Q: The target is a SnoaL-like domain from Suttonella ornithocola.

Target sequence: MAENYWRIICSQREEPLRQFFQFNAKIYWRHTGEAFIRVNTNYPGTWQADIERCDVMTNLTITAVRIFNTQKSYHVVSFIHHEKGKIHTLEEYWGEQLPPPNTRPSY

Starting binder sequence: SSSPLSPREQELLAEAILASIESLANYIRNYPVTEERKRFMRSRLRFLRESARRLPPRTRRELERRIDEVMRMLQ

Folding the sequences together gives this model.
């Protein structure tokens, strides 16, 4: 689940991303699954994901992922609550990873 | 959604909340913050405080103190 999920997130393809979510899924910080899908598929730039940590449980997967391109790098910890292969609740904890010395991150 | 967190889940949640708080603090220290962005950051801090309620009281109070500190930076 985790590798496929993050690959689809970075592809920015709306319909494959929708396939991960239950109808009326809830996403904390965004309010709905549809709003989350729309923001992710329309976010500017081309992005890659590096899964730095993945903890898999029966109905919860927790990922720590670096999302980056040549200009920016972000870090997100996601609590992915799933049932029957679909996400019903998603919690995202975003942070900015500091760049190498002599460079400042952009927000 | 209201299930008790395992010790492992508590550890990961606490680390995630702290990383988010520190990221906000770092931004505020290094960049000017518009009023619109302040409203956004306050909303993020409220969410982090709510998430911290699932943690043991000592850990929750420590995170709440740090959240309050960052809230004051946004005044």
């Amino acid at each position: 689940m985790a590798e496929n999920y993050w690959r689809i997130i970075c592809s920015q393809r709306e319909e494959p991303l929708r396939q991960f979510f239950q109808f009326n899924a809830k996403i904390y910080w965004r309010h709905t699954g549809e709003a989350f899908i729309r923001v992710n598929t329309n976010y500017p730039g081309t992005w890659q994901a590096d899964i730095e940590r993945c903890d898999v449980m029966t109905n919860l997967t927790i990922t720590a992922v670096r999302i980056f391109n040549t200009q920016k790098s972000y870090h997100v910890v996601s609590f992915i609550h799933h049932e029957k292969g679909k996400i019903h609740t998603l919690e995202e904890y975003w942070g900015e990873q500091l760049p190498p010395p002599n460079t400042r991150p952009s927000y | 959604s209201s299930s008790p967190l395992s010790p492992r889940e508590q550890e990961l949640l606490a680390e995630a909340i702290l990383a988010s708080i520190e990221s906000l603090a770092n931004y505020i220290r290094n960049y000017p913050v518009t009023e619109e962005r302040k409203r956004f950051m306050r909303s993020r801090l409220r969410f982090l405080r709510e998430s911290a309620r699932r943690l043991p009281p000592r850990t929750r109070r420590e995170l709440e103190r740090r959240i309050d500190e960052v809230m004051r930076m946004l005044q």

Every structure and every binding outcome discussed here is computed from modelled complexes of the two proteins; none has been measured. The first design takes the starting binder as its parent and makes the replacement L48V, in the second helix. If you tried L48V in the binder, what outcome for binding would you anticipate?

A: Essentially no change in predicted binding, so the starting binder remains the parent. The model finds no trustworthy placement on the target for either version, so there are no contacts to compare. Leucine and valine are both nonpolar, and valine is only a little smaller, which may be why so mild a replacement leaves the prediction where it was.

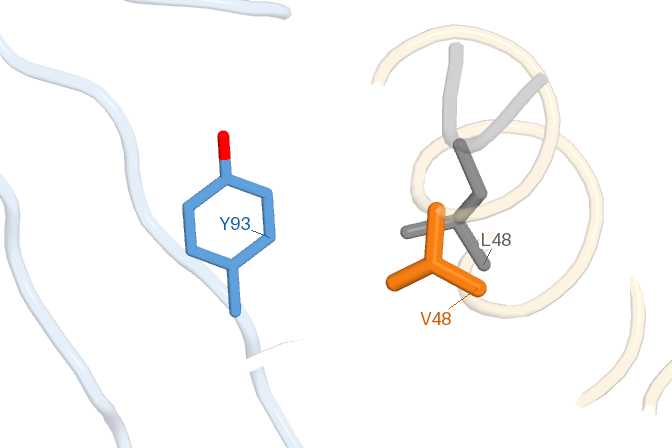
Close-up of L48V, with the old side chain in gray, the new one in orange and the target's Tyr93 in blue. Here and below, any dashes link polar atoms that lie close in one sampled model; the text follows the consensus of the predictions, so the two can differ.

Q: Next is Y31K, in the loop between the binder's helices. Is this variant likely to gain or lose affinity for the target?

A: Likely neither; predicted affinity probably holds, and the parent is unchanged. The replacement is a drastic one on paper, since an aromatic ring gives way to a flexible, positively charged chain. Yet neither version has a reliable modelled placement, so no contact can be said to be won or lost. The flat result hints that little depends on this loop position, though that is a tentative reading.

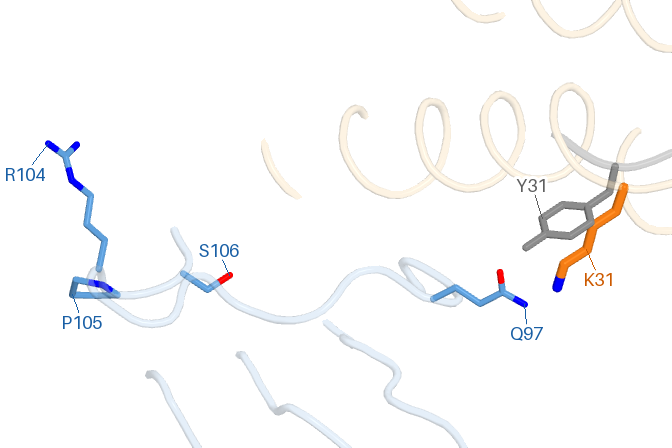
Close-up of Y31K, with the target's Gln97, Arg104, Pro105 and Ser106 drawn.

Q: Now S20M, in the first helix. Would it strengthen how the binder grips the target?

A: No, it weakens the predicted grip, and the parent stays as it was. Methionine is long and mostly nonpolar, where serine is small and carries a hydroxyl. The model gives no dependable placement before or after, so the contacts can't explain the decline. One possibility is that this position suits something small or polar, but a single variant can't say which.

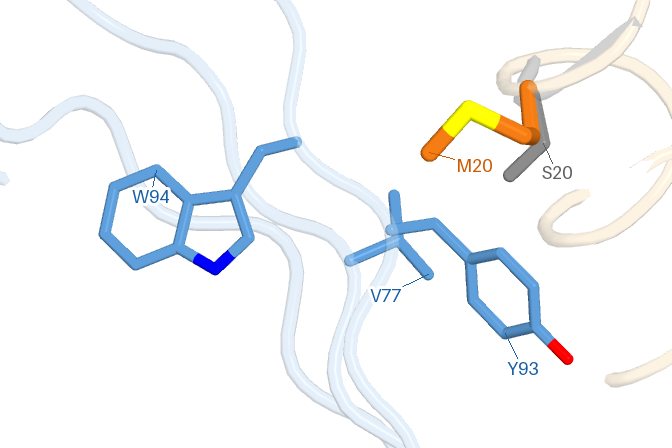
Close-up of S20M, with the old binder laid onto the new pose and the target's Val77, Tyr93 and Trp94 drawn.

Q: Staying at that position, the next design puts a ring there: S20F. What outcome for binding would you anticipate?

A: A decline in predicted binding, so the parent still carries Ser20. Phenylalanine is bulky and wholly nonpolar. Again neither version is placed reliably, and there are no contacts to compare. Still, two large, greasy side chains have now done worse than serine here, one flexible and one aromatic, so the difficulty probably lies in bulk or lost polarity rather than in the shape of one particular side chain.

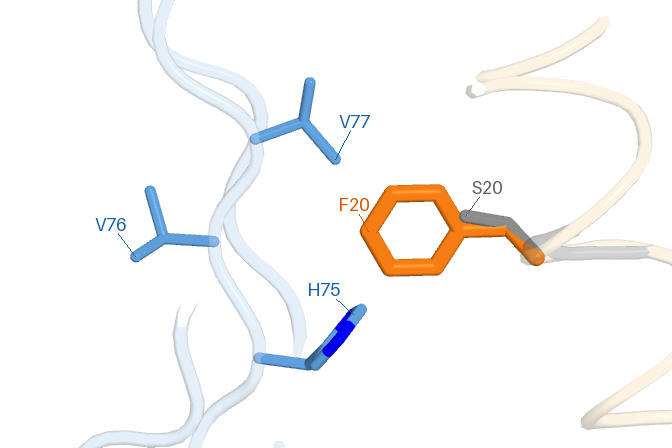
Close-up of S20F, with the old binder laid onto the new pose and the target's His75, Val76 and Val77 drawn.

Q: The next design makes two replacements at once, L12K/F47M. Residue 12 is in the first helix and residue 47 in the second. Is the pair likely to gain or lose affinity?

A: Likely to lose affinity, by the prediction, and neither replacement is kept. L12K exchanges a nonpolar side chain for a charged one, while F47M exchanges an aromatic ring for a flexible nonpolar chain. Without a reliable placement for either version, the contacts are silent. A lysine is costly to bury among nonpolar groups, which could account for some of the loss, but the two changes came together and neither can be blamed alone.

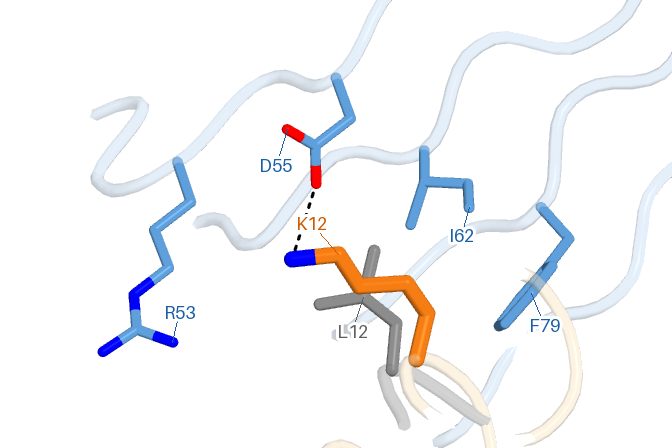
Close-up of L12K from the L12K/F47M design, with the target's Arg53, Asp55, Ile62 and Phe79 drawn.

Q: Beside it in the first helix is Leu13. Would L13F strengthen how the binder grips the target?

A: No, the predicted grip weakens, and Leu13 stays in the parent. Both side chains are nonpolar, so the character of the position is preserved; what changes is size and the arrival of a rigid ring. The larger side chain may not fit where leucine does. That is only an inference, because the model still offers no trustworthy placement for either version.

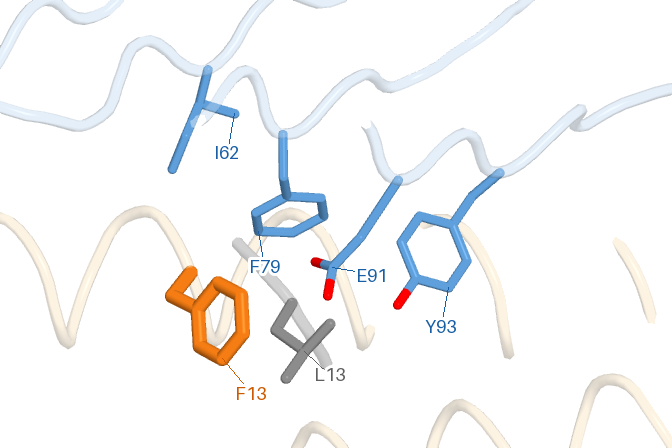
Close-up of L13F, with the target's Ile62, Phe79, Glu91 and Tyr93 drawn.

Q: Over to the second helix, with S51M. What outcome for binding would you anticipate?

A: A decline in predicted binding, and the parent keeps Ser51. As at position 20, a small hydroxyl-bearing side chain is replaced by a long, mostly nonpolar one. The loss of polarity or the added bulk could be responsible. No reliable contacts exist on either side of the comparison to decide between them.

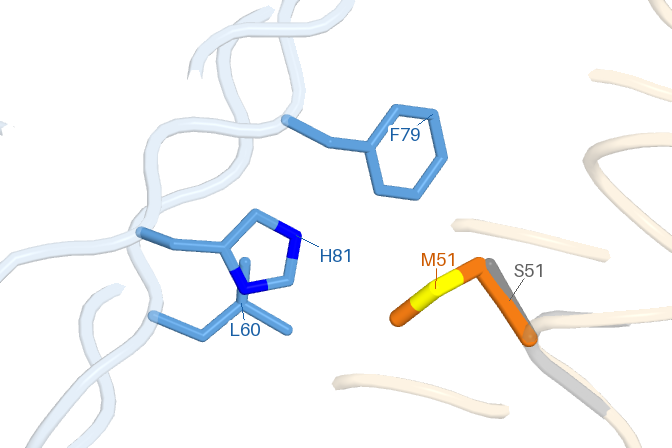
Close-up of S51M, with the old binder laid onto the new pose and the target's Leu60, Phe79 and His81 drawn.

Q: Then F40I, also in the second helix. Is this variant likely to gain or lose affinity?

A: Likely to gain affinity, as predicted, and F40I is carried forward into a new parent. The model now places the binder on the target with some assurance, which it did not do for the starting design. In that placement Ile40 lies against the target's Trp29. A compact nonpolar side chain is a natural partner for a tryptophan ring and may fit better than phenylalanine did, but the earlier contacts are unknown, so a direct comparison is impossible.

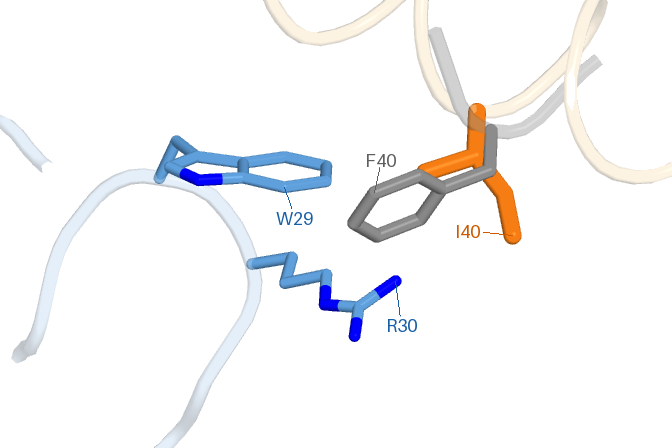
Close-up of F40I, with the target's Trp29 and Arg30 drawn.

Q: From the parent with Ile40, the next design combines Y31Q, in the loop, with R54K, in the second helix. Would Y31Q/R54K strengthen the binder's grip?

A: No, it weakens the predicted grip, and the parent is unchanged. In the parent, Arg54 forms a salt bridge with the target's Glu91 and a hydrogen bond to Tyr93. Lys54 keeps the salt bridge but loses the hydrogen bond. Tyr31 had only a marginal contact with Leu98, and Gln31 has no steady one. The modelled pose also moves. Lysine matches arginine's charge but has fewer groups for hydrogen bonding, which plausibly contributes, though the pair was not tested separately.

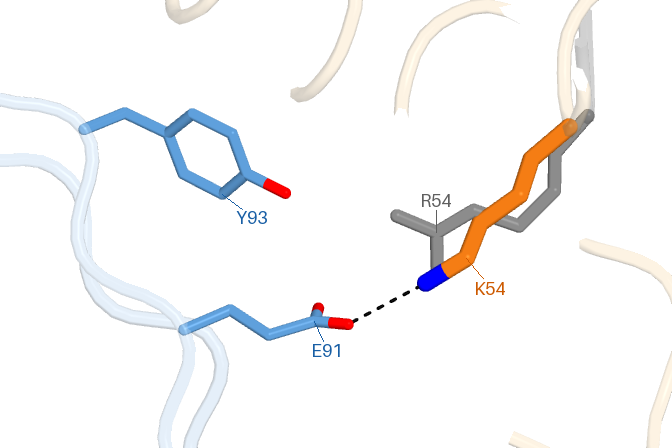
Close-up of R54K from the Y31Q/R54K design, with the target's Glu91 and Tyr93 drawn.

Q: Back to residue 12 in the first helix, this time with L12F. What outcome for binding would you anticipate?

A: A decline in predicted binding, so Leu12 stays. In the parent, Leu12 rests against Arg53, Asp55 and Ile62 of the target. With Phe12 the model loses its reliable placement, and those contacts can't be traced any further. Phenylalanine is still nonpolar, so polarity is not the obvious problem; its extra size may not be accommodated in this version of the binder.

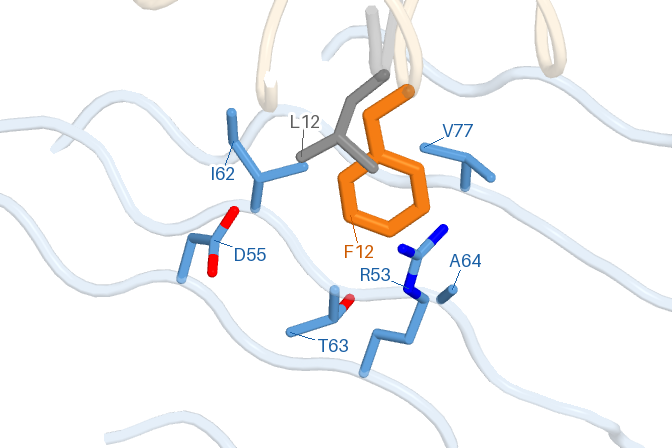
Close-up of L12F, with the target's Arg53, Asp55, Ile62, Thr63, Ala64 and Val77 drawn.

Q: Next, R54Y in the second helix. Is it likely to gain or lose affinity?

A: Likely to lose affinity, and by a large margin in the prediction, so Arg54 remains. The parent's Arg54 pairs with the target's Glu91 and hydrogen-bonds to Tyr93; with Tyr54 the model no longer finds a dependable placement. Tyrosine can form hydrogen bonds but has no positive charge to offer the glutamate, which is a likely reason for so heavy a loss.

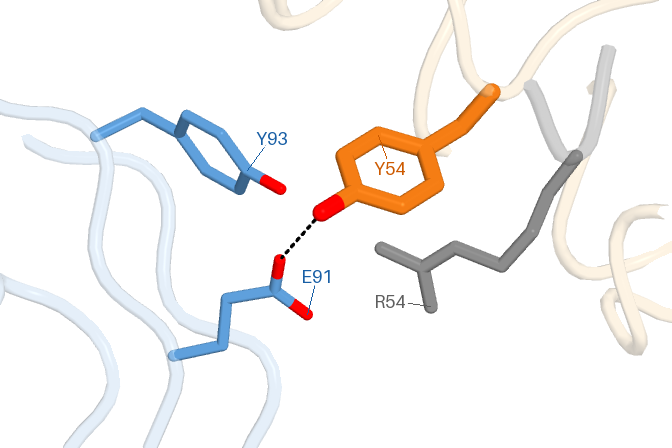
Close-up of R54Y, with the target's Glu91 and Tyr93 drawn.

Q: The next design is E9Q, near the start of the first helix. Would it strengthen how the binder grips the target?

A: Yes, predicted binding strengthens, and E9Q joins F40I in the new parent. The contacts at this position hardly explain it: Glu9 lies against the target's Met57 and Ile62, and so does Gln9, although the pose as a whole shifts. Glutamine is about the same size as glutamate but uncharged, so it may sit more comfortably beside those two nonpolar side chains.

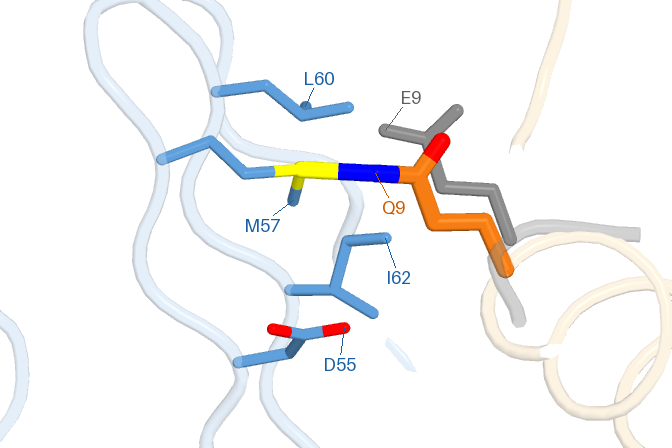
Close-up of E9Q, with the target's Asp55, Met57, Leu60 and Ile62 drawn.

Q: With Gln9 and Ile40 both in the parent, the next replacement is S43F in the second helix. What outcome for binding would you anticipate?

A: A decline in predicted binding, and Ser43 is retained. Serine makes a hydrogen bond to the target's Trp29; phenylalanine gives that up and stacks its bulk against the same residue instead. Other contacts appear elsewhere, with Leu12 against Asp55, Ser23 against Glu96, and Arg44 in a salt bridge with Glu96. Judged by contacts alone this might look like progress, so they don't fully explain the result. The lost hydrogen bond is one candidate.

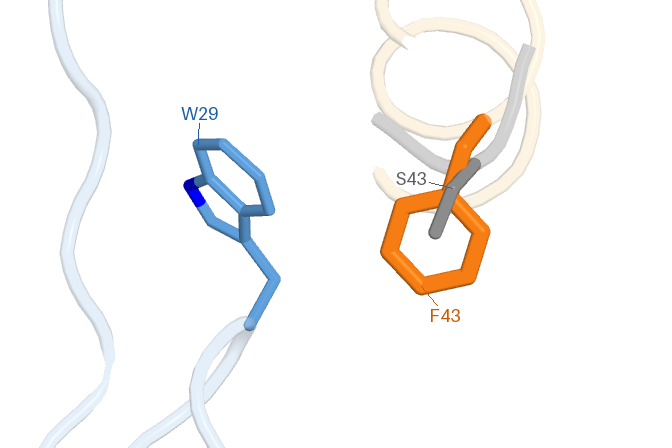
Close-up of S43F, with the target's Trp29 drawn.

Q: At the end of the first helix, consider Y27R. Is it likely to gain or lose affinity?

A: Likely neither; predicted affinity probably holds, and the parent is unchanged. Tyr27 has no steady contact with the target, and Arg27 manages only slight ones with Arg104 and Ser106. Little is given up and little is gained. A second positive charge near Arg104 is also unlikely to be much of an attraction.

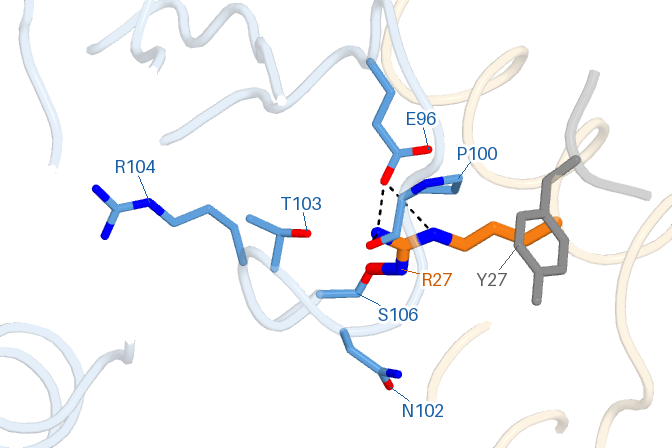
Close-up of Y27R, with the target's Glu96, Pro100, Asn102, Thr103, Arg104 and Ser106 drawn.

Q: Now a pair in the first helix, L12F/A16G. Would it strengthen the binder's grip?

A: Yes, it strengthens predicted binding, and both replacements enter the new parent. Leu12 had been resting on Arg53 alone; Phe12 reaches Arg53, Cys54, Asp55, Ile62, Ala64, Val77 and Phe79. Ala16 had lain against Val77 and Tyr93, and Gly16 keeps only a trace of that. Nearby, Glu15 gains contact with His75, including a hydrogen bond, and Arg8 hydrogen-bonds to the backbone of Cys54 rather than sitting close to the like-charged Arg53. The smaller glycine may make room for the ring. L12F alone did poorly in an earlier parent, but that parent also lacked Gln9, so the credit can't be assigned to A16G or to either change alone.

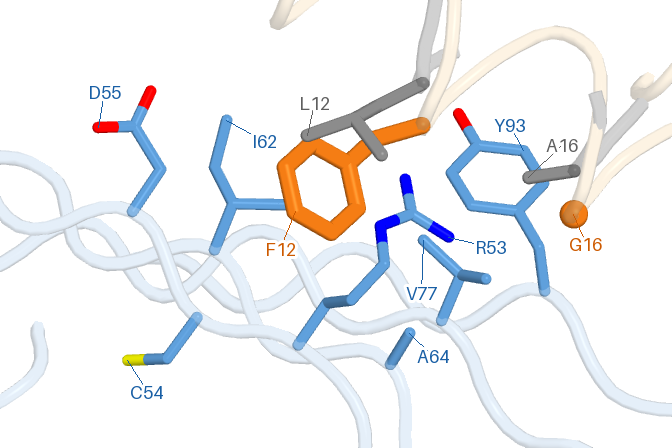
Close-up of L12F/A16G, with the target's Arg53, Cys54, Asp55, Ile62, Ala64, Val77 and Tyr93 drawn.

Q: From this parent, the next design changes the new ring: F12S. What outcome for binding would you anticipate?

A: A decline in predicted binding, so Phe12 stays. The broad set of contacts made by the phenylalanine shrinks to faint ones with Ile62 and Val77, and Glu15 also loses its contact with Val77. Serine is too small and too polar to replace a large nonpolar surface, which fits the loss well.

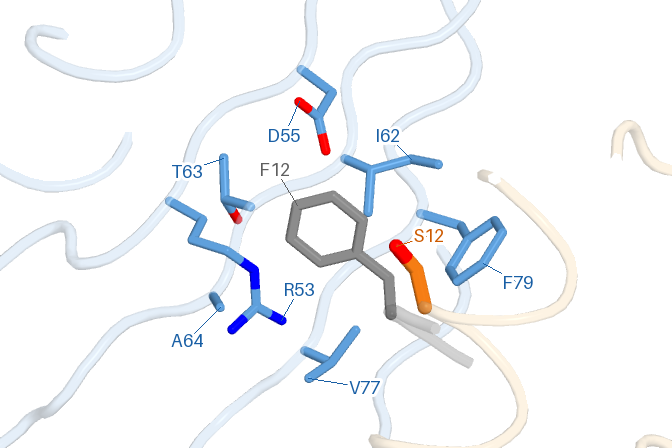
Close-up of F12S, with the target's Arg53, Asp55, Ile62, Thr63, Ala64, Val77 and Phe79 drawn.

Q: The next design has F12E and S20V together, both in the first helix. Is F12E/S20V likely to gain or lose affinity?

A: Likely to lose affinity, and heavily, in the prediction; neither replacement is kept. The parent's Phe12 covers the patch from Arg53 to Phe79, and its Ser20 hydrogen-bonds to the backbone of Trp94. With both changed, the model has no reliable placement left. An acid is a poor substitute for a ring among nonpolar residues, and valine's side chain can't form a hydrogen bond. Either could do harm, and this design doesn't separate them.

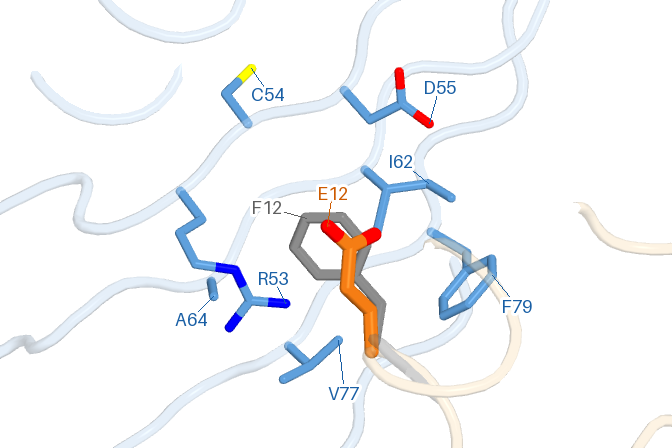
Close-up of F12E from the F12E/S20V design, with the variant laid onto the earlier design's pose and the target's Arg53, Cys54, Asp55, Ile62, Ala64, Val77 and Phe79 drawn.

Q: Another first-helix pair follows: R8I/S20D. Would it strengthen how the binder grips the target?

A: No, it weakens the predicted grip, and the parent stands. Arg8 hydrogen-bonds to the backbone of Cys54 and lies against Asp55; Ile8 retains only a slight touch on Asp55. Asp20, by contrast, keeps the hydrogen bond to the Trp94 backbone and adds contact with that residue. Arg44 trades its contacts with Trp94 for a hydrogen bond to the backbone of Glu92, and Asn26 gains contact with Leu98. The clearest local loss is at position 8, where isoleucine has neither charge nor hydrogen-bonding groups, but the pair leaves the blame unsettled.

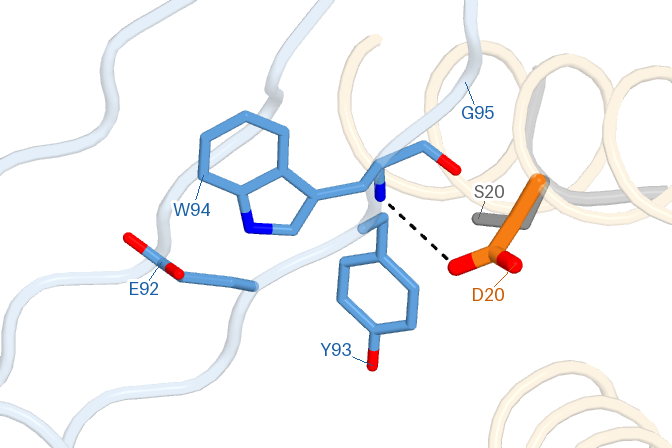
Close-up of S20D from the R8I/S20D design, with the target's Glu92, Tyr93, Trp94 and Gly95 drawn.

Q: Which design is the overall best, then, and how does it compare with the start?

A: It is the parent that the last replacements failed to improve, carrying E9Q, L12F, A16G and F40I. Its predicted binding is far better than the starting binder's, and its modelled placement on the target is one the model holds with confidence.

Final binder sequence: SSSPLSPRQQEFLAEGILASIESLANYIRNYPVTEERKRIMRSRLRFLRESARRLPPRTRRELERRIDEVMRMLQ

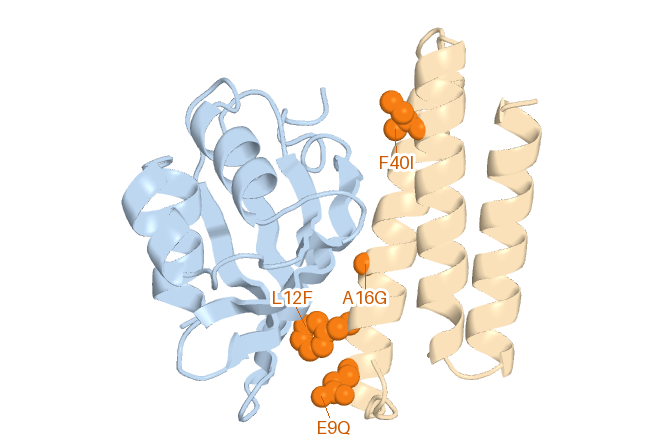
The whole final complex, with the target in pale blue, the binder in pale orange and the side chains that differ from the start shown as orange spheres.

Q: What does this target want from a binder, judging by these predictions?

A: The predictions favor two helices doing different jobs. In the first, position 12 should fill the nonpolar patch around Ile62, Ala64, Val77 and Phe79. Phenylalanine does so in the final design, where serine is worse. It did not help in the earlier parent, so its neighbors matter, and Gly16 or Gln9 may be part of what makes it work. Charge at 12 is best avoided, although both charged variants came with a second change. Leu13, against Phe79 and Tyr93, is favored over phenylalanine.

Around that patch the predictions favor polar partners. Glu15 pairs with Arg53 and hydrogen-bonds to His75. Arg8 reaches the Cys54 backbone and Asp55, and it is probably worth keeping. Uncharged glutamine is preferred to glutamate at 9, beside Ile62. Ser20 hydrogen-bonds to the Trp94 backbone; methionine and phenylalanine both do worse there, while valine and aspartate were tried only alongside other changes.

In the second helix, Arg54 is the chief charged anchor, bound to Glu91 and Tyr93. Tyrosine there is predicted to be very damaging, and lysine looked no better, though it was paired with a loop change. Isoleucine at 40 and serine at 43 suit Trp29, and Ser51 suits Tyr93; larger replacements at 43 and 51 are disfavored. Phe47 touches Tyr28, Trp29 and Tyr93 and seems worth keeping, but it was never tested alone. Positions 27 and 31 look tolerant of a positive charge and offer little to gain. L48V was neutral too, though only in the starting binder; in the final design Leu48 rests on Tyr93.

The broad lesson is to match large nonpolar side chains to the nonpolar patch, keep small hydroxyls and charged partners where the target can answer them, and avoid adding bulk simply to gain contact.